The starting design was a 126-residue nanobody (VHH) that lay with its CDR3 along a strand of its target, a DUF4387 domain-containing protein from Bacillota. All structures and binding outcomes described here were computed, and none was measured.

Target sequence: MVKLVEVAKILRSKNAGPFEITLDVLFDDKEIYDQIKNGGVITKEKVAKIYHLSIEDIHHLVYFDQALGIKITMARKISSGSPGDRDVYGAQQHVPLMNLEL

Starting nanobody: DVQLVESGGGLVQAGGSLRLSCAASGFTRGTIKEYWGRQAPGKGREWVSGIEVGSGSTAYASSVKGRFTISRDNAKNTLYLQMNNLKPEDTALYYCVKILLYYDEEEKENVVIRYWGQGTQVTVSS

Computed backbone of the complex, before any changes:
């Protein structure tokens, strides 16, 4: 079974302000990139499902053919208001995507 | 920045054995997974065997389980694949892969990056 991290060259994640995260997936093999793009493997619907978000919380998902890359911008989940909770924004931001089975 | 060099391939008769090595150089701190893949002529890439660095947990493709053994030497930063009872179907270019996780302080981002070696040819004659 093949996971995204095993075929992608680079996965990056960072906070994009207080309420969004940005994910980048870059490939170094055009054939693999084309298979991912054309096979419907990474879509707003599928990303929302693996991050437990609504489709509207996936603000952007864009394929960049020249870069062999995908940029995804999505809402960060806000922690509960429980006293003493620490909201760990961005913890494991890339992990659900890197483990996506192809 | 990271270079992987495979060695130990060659021509061997069916039933024989080979031991592949993958020497890593450069900055490999943060390695989370290592694995062997192979590609036979005219076929796609096949995952063969992998090891999780933290736990040491190993896994094998069903086609090689019981015949191949993956291991690593942390001091030498070298990954091995012991291949026994080789079959003509094992003929392929074998390559190692190293997956690193690190935090880029300048860009403030988590990065997962995959490095590949050039591969070493294994040819099993009947």

Residues are numbered sequentially along each chain, without an antibody scheme. Binder residues N110, V112 and R114 formed backbone hydrogen bonds with target S13, L11 and K9, respectively, as neighbouring strands do in a sheet. Salt bridges flanked this stretch, joining binder E109 to target R12 and binder R114 to target D28. Binder Y35, I99 and L101 rested against the target's helical residues E6, V5 and H94, respectively. Each design was compared with the best one so far, called the parent.

Predicted binding strength for the K33Y/I99W design was about level with the parent's. In CDR1, tyrosine replaced a lysine that lay near the like-charged target K3, and it touched target V5 and M98. In CDR3, tryptophan kept the isoleucine's contact with target V5 and also reached A8 through L11 and M98. Contacts shifted elsewhere too, and losses such as the salt bridge from binder R45 to target D29 may have offset the added packing. Neither mutation was kept.

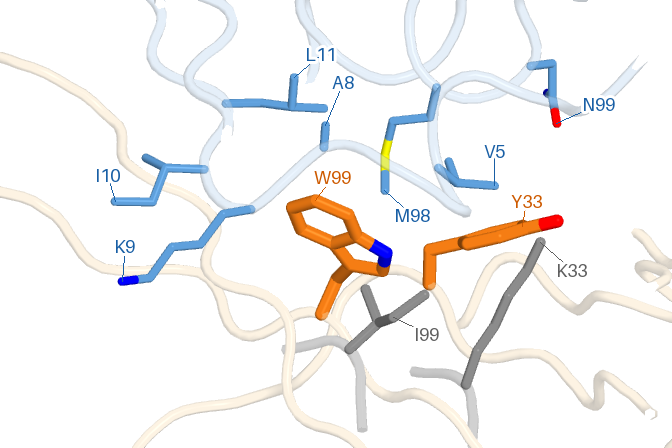
K33Y/I99W, with old side chains in gray, new ones in orange and target residues, including V5, L11 and M98, in blue. Throughout, dashed lines are the polar contacts of just the one model drawn; the text goes by what most predictions agree on, which may be fewer bonds.

Under V112L, the computed affinity moved downward. The CDR3 valine had paired with the backbone of target L11 while its side chain nestled against L11 and H94, but the leucine design could not be placed reliably. Valine is compact and favors strand geometry, so a longer side chain may have fitted poorly here.

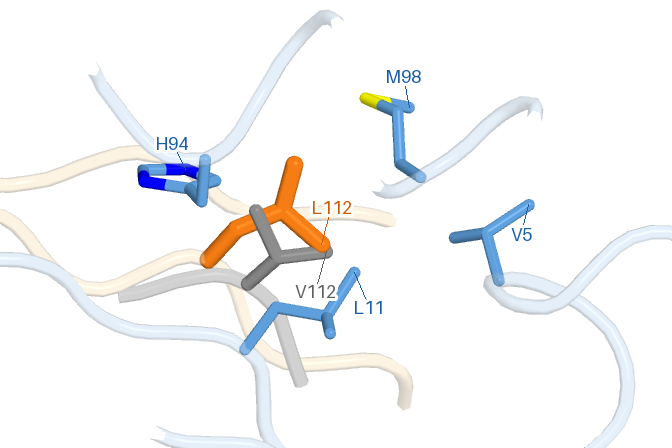
V112L among target V5, L11, H94 and M98.

Next to the parent, the I113Y design was predicted to bind worse. The isoleucine had lain against target K9 and I10, within the paired stretch of CDR3, and with tyrosine no dependable binding arrangement emerged. A bulky ring was perhaps a poor substitute for a β-branched residue suited to an extended backbone.

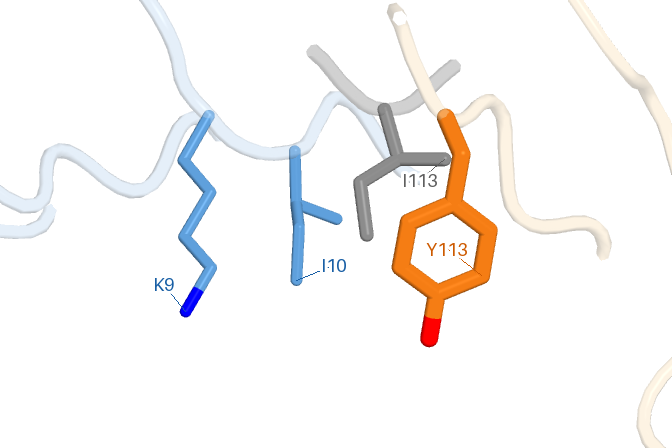
I113Y beside target K9 and I10.

The R114Y design was modelled as a weaker binder than the parent. Besides bridging to target D28 and pairing with K9, the arginine had hydrogen-bonded to the backbone of target E6, V7 and A8. Tyrosine lacks both the charge and the spread of hydrogen-bond donors, which probably mattered, although the position of this design on the target was uncertain.

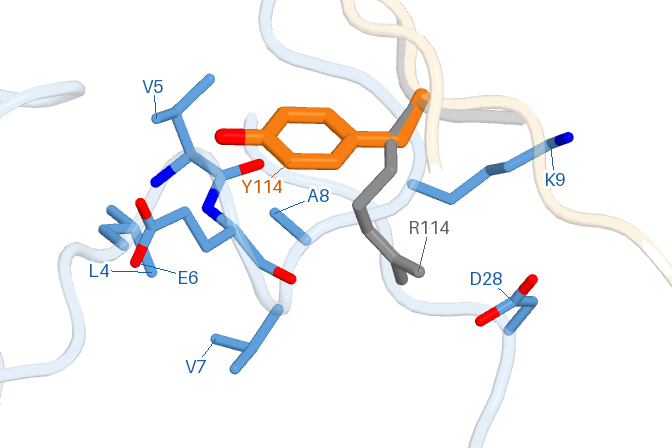
R114Y laid onto the parent's pose, near target E6, V7, A8, K9 and D28.

With L101G present, the binder's predicted hold on the target tightened. The CDR3 leucine had leaned on target H94, whereas glycine made no persistent contact, and binder V112 also lost touch with H94. These losses did not explain the gain, though glycine may have let the loop settle with less strain. The L101G design became the parent.

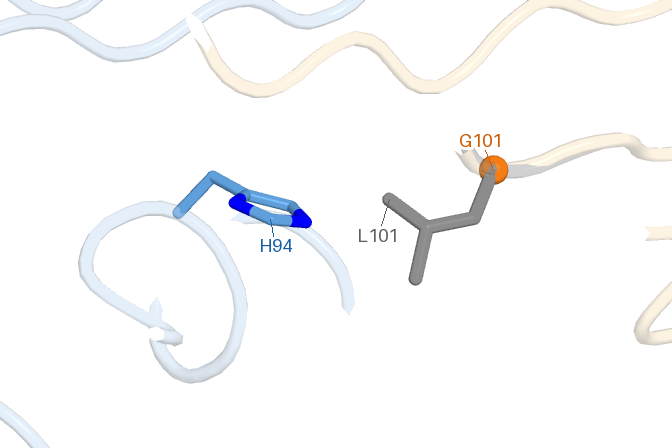
L101G next to target H94.

Binding strength for the N110H design seemed, in the prediction, level with that of the new parent. Histidine preserved the backbone bond to target S13 and the contact with H94, and added contacts with target G90 and A91, including a hydrogen bond to the A91 backbone. The backbone pairing common to both residues may have been what counted at this CDR3 position. The mutation was not retained.

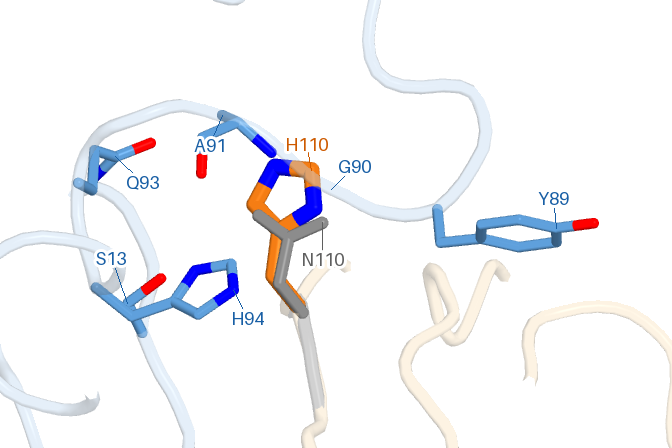
N110H with target S13, G90, A91 and H94.

Under R114E, the modelled affinity fell steeply. In the parent, arginine still bonded to the backbone of target A8 and K9 and formed its salt bridge with D28, while the glutamate design found no well-defined position. Reversing the charge presumably turned attraction to D28 into repulsion and left no side-chain donor for backbone carbonyls.

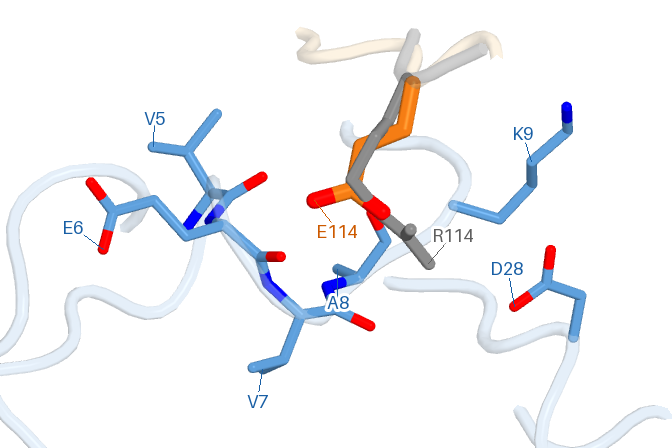
R114E superimposed on the parent's pose, with target A8, K9 and D28.

Compared with the parent, the Y35S design was predicted to bind far better. The CDR1 tyrosine had hydrogen-bonded to the backbone of target E6, and serine bonded to that glutamate's side chain instead. Framework residue R45 gained a salt bridge with target D28, while binder E109 lost its bridge to R12. Keeping a hydroxyl while shedding the ring may have let the nanobody sit more comfortably against the helix. Y35S was carried forward with L101G.

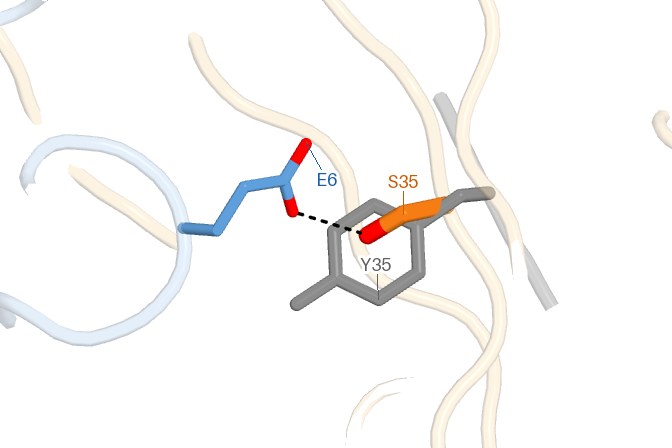
Y35S beside target E6.

The V112M design was computed to be a much weaker binder than this parent. Methionine kept the backbone bond and side-chain contact with target L11 and extended to V5, but binder N110 lost a hydrogen bond to target S13, and binder I99 lost contact with target E6. As with leucine, extra length at this position may have disturbed the fit of the surrounding residues.

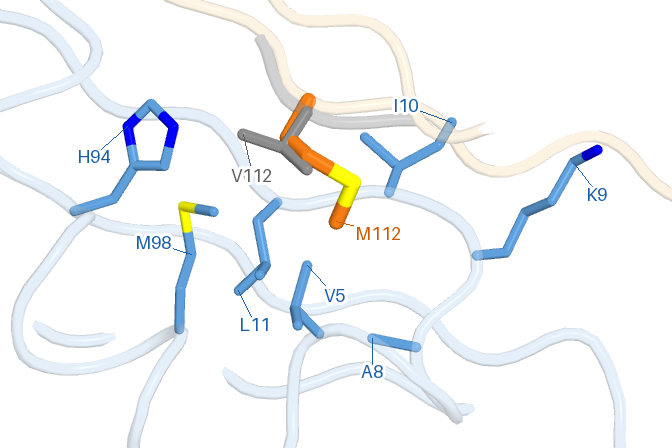
V112M amid target V5, L11, H94 and M98.

Once R114W was introduced, the binder's expected hold loosened greatly. The arginine had tied together target A8, K9 and D28, and the tryptophan design had no trustworthy placement. Like tyrosine, a rigid, neutral ring apparently could not stand in for a flexible, positively charged donor.

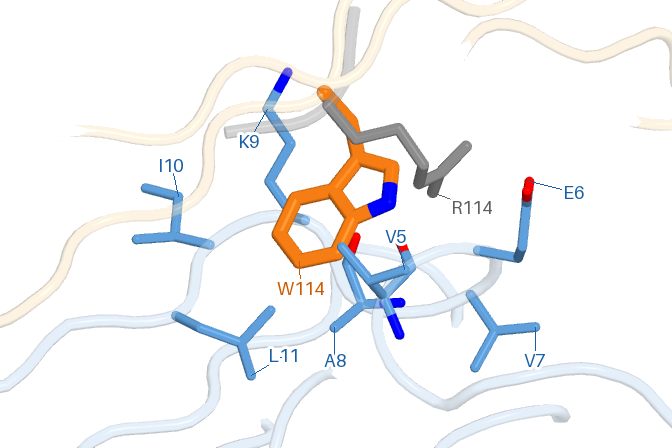
R114W overlaid on the parent's pose, alongside target V5 through L11.

Computed binding strength for the I99L/Y103N design was higher than for the parent. Leucine stayed against target V5 but gave up the isoleucine's contact with E6, and CDR3 position 103 had no lasting target contact before or after. The wider interface rearranged: binder W47 and K108 gained backbone bonds to target M1 and N15, respectively, and binder E107 gained a salt bridge with target K14. Links from binder K33 and S35 to target E6, and from binder R45 to target D28, disappeared. The longer run of backbone pairing may have produced the gain, but neither mutation could be credited alone. Both passed into the new parent.

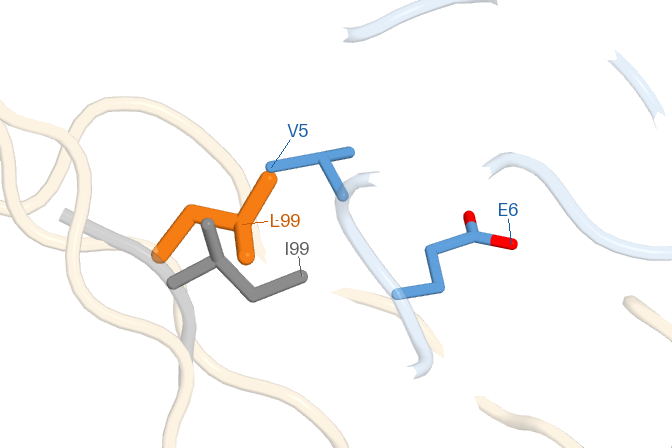
I99L against target V5 and E6.

Under V111E/R114K, the predicted affinity dropped sharply. Binder V111 had rested on target R12, and R114 had engaged target E6, A8, K9 and D28, but the new complex could not be modelled with confidence. Lysine keeps the positive charge without arginine's broad donor group, and glutamate favors strands less than valine does. Either change could have been responsible.

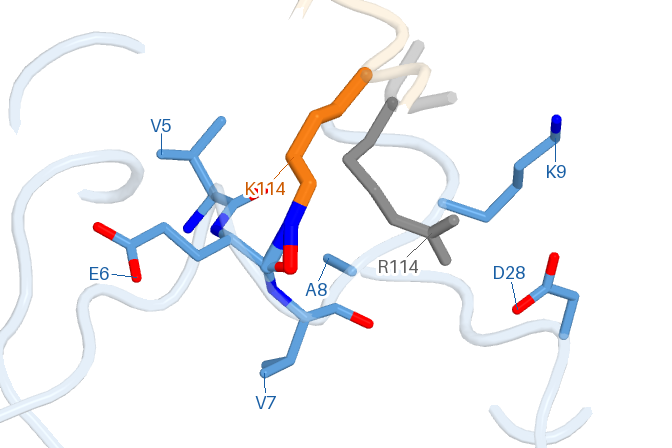
R114K near target E6, A8, K9 and D28.

Relative to the parent, the Y115N design bound far worse in the model. Both tyrosine and asparagine, at the end of CDR3, only grazed target K9. Elsewhere, binder K108 and V112 lost their packing against target N15 and V5, while contacts formed with target A91 and H94. The local contacts did not explain so large a loss, though the ring may have supported the loop's own shape.

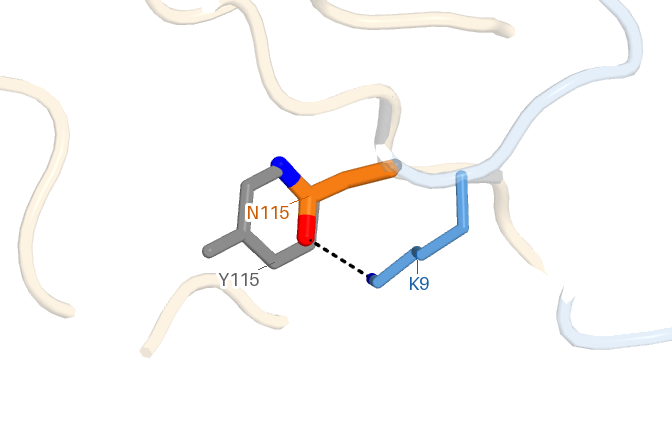
Y115N beside target K9.

The L99H design was predicted to be a far weaker binder than the parent. Histidine remained against target V5 and added a hydrogen bond to its backbone, and binder K33 and S35 regained their links to target E6. However, binder W47 lost its bond to target M1, and binder V112 no longer touched V5. The polar ring may have seated the nanobody less well on this nonpolar patch, despite the added polar contacts.

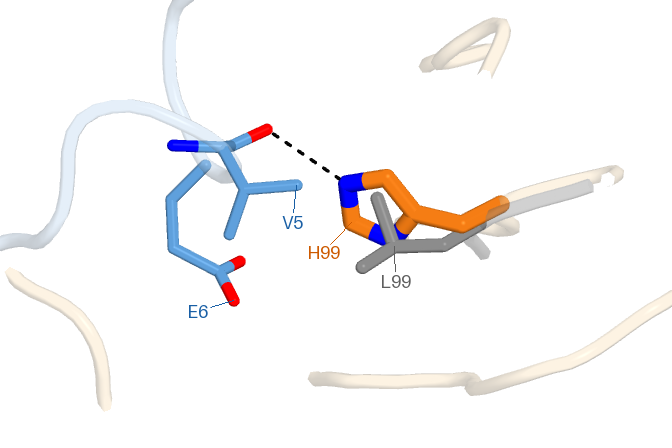
L99H with target V5 and E6.

With K108H/Y115Q in place, the modelled hold on the target slackened markedly. In CDR3, histidine preserved the backbone bond and packing with target N15 and removed a positive charge near target R86. Glutamine, like the tyrosine before it, merely brushed target K9. Binder W47 and V112 again lost their respective contacts with target M1 and V5. Given the Y115N result, removing the tyrosine was a plausible cause, but the two effects were not separated.

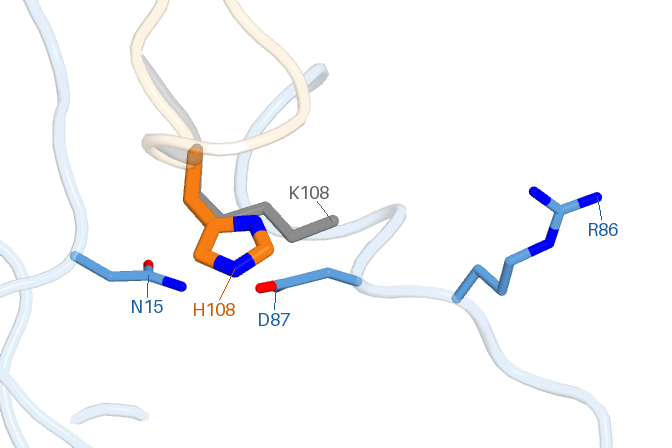
K108H near target N15, R86 and D87.

Predicted binding strength for the K108T design was far lower than for the parent. Threonine kept the backbone bond to target N15 but no longer packed against it, and the salt bridge from binder E107 to target K14 was lost, as was the bond from binder W47 to target M1. The lysine's long side chain may have been worth more than any repulsion from target R86 cost.

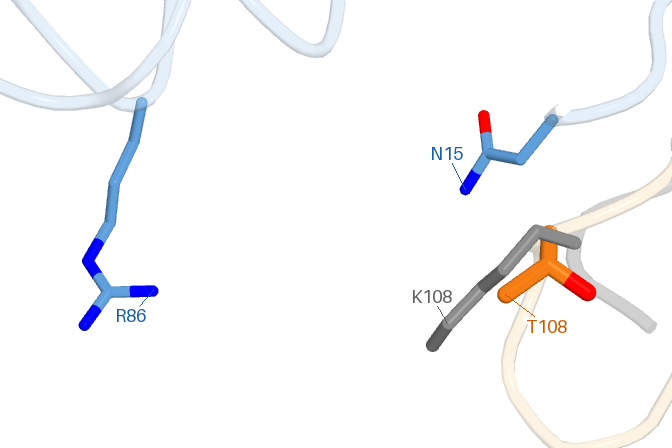
K108T with target N15 and R86.

Under L99D/V112A, the computed affinity moved far downward. Both original side chains had touched target V5, with V112 also pairing with L11, and the design yielded no reliable bound structure. Placing a charge against this nonpolar patch and shrinking the valine could each have been harmful.

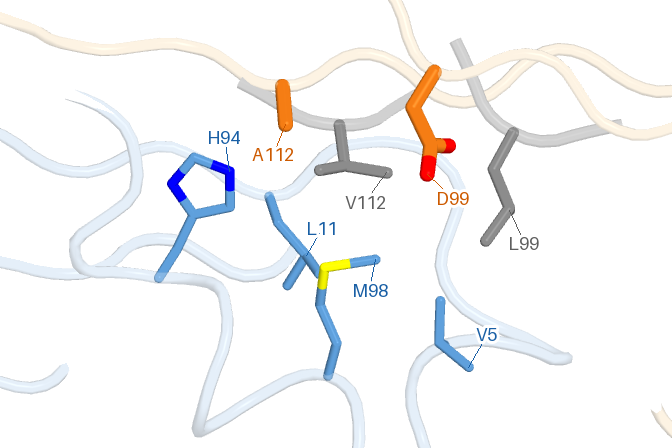
L99D/V112A among target V5, L11, H94 and M98.

Set beside the parent, the E109L/R114H design was expected to bind far worse. Binder E109 had lain along target R12 and K14, forming a salt bridge with R12, while R114 bridged to target D28. Where this design sat was unclear. Leucine and a mostly neutral histidine would probably give up both charge pairs, although the other substitutions at 114 suggested that losing arginine could have been enough.

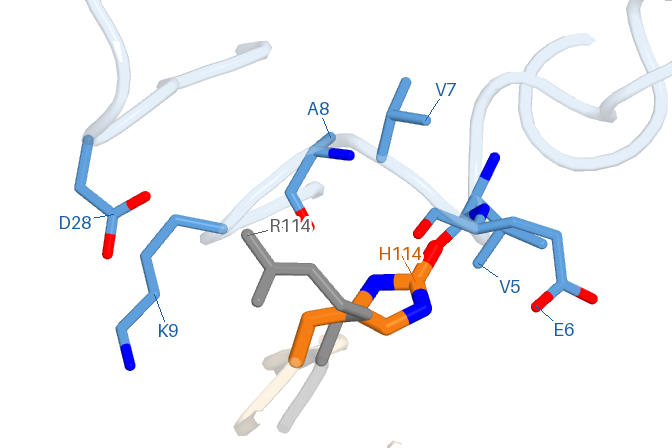
R114H close to target E6, A8, K9 and D28.

The L99M design came out as a much weaker predicted binder than the parent. Leucine had sat against target V5, whereas the methionine design had no settled position on the target. Since both residues are nonpolar, leucine's branched shape may have mattered in this parent, but there were no dependable contacts to confirm it.

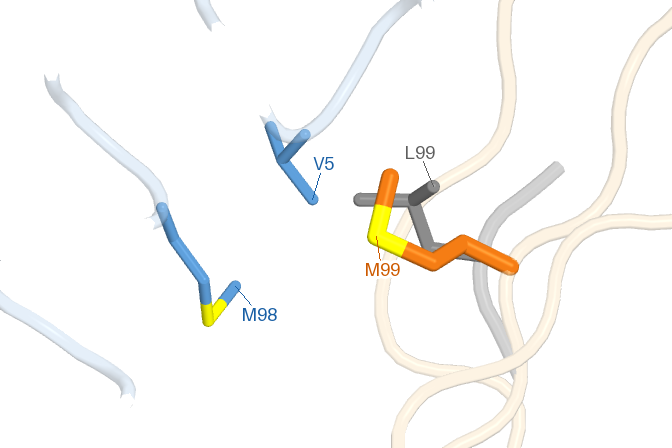
L99M beside target V5 and M98.

The best design overall was therefore Y35S/I99L/L101G/Y103N. It was predicted to bind far better than the starting nanobody, and its interface was modelled with confidence.

Final nanobody: DVQLVESGGGLVQAGGSLRLSCAASGFTRGTIKESWGRQAPGKGREWVSGIEVGSGSTAYASSVKGRFTISRDNAKNTLYLQMNNLKPEDTALYYCVKLLGYNDEEEKENVVIRYWGQGTQVTVSS

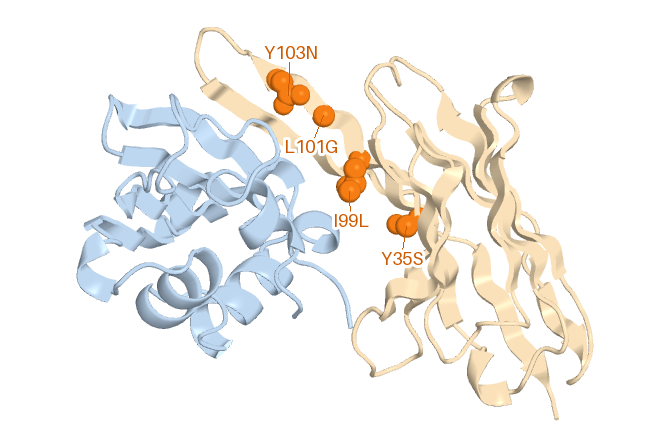
The whole final complex, with the target in pale blue, the binder in pale orange and side chains that differ from the start as orange spheres.

Against this target, the predictions favored an extended CDR3 whose positions 108, 110, 112 and 114 paired with the backbone of target N15, S13, L11 and K9. Arginine was preferred at 114, where it reached both the target backbone and D28, and every design that replaced it fared worse. Valine at 112 and isoleucine at 113 did better than the larger residues tried, lysine did better than threonine at 108, and position 110 accepted asparagine or histidine. In the best design, binder E107 and E109 complemented target K14 and R12, though neither was tested alone.

Around this strand, the predictions favored a small hydroxyl side chain at binder position 35 and glycine at 101. They also favored leucine at 99, against target V5, introduced together with asparagine at 103. The changes to avoid were histidine or methionine in place of that leucine, added bulk at 112 or 113, and removal of binder R114 or Y115, even though the tyrosine made little direct contact with the target.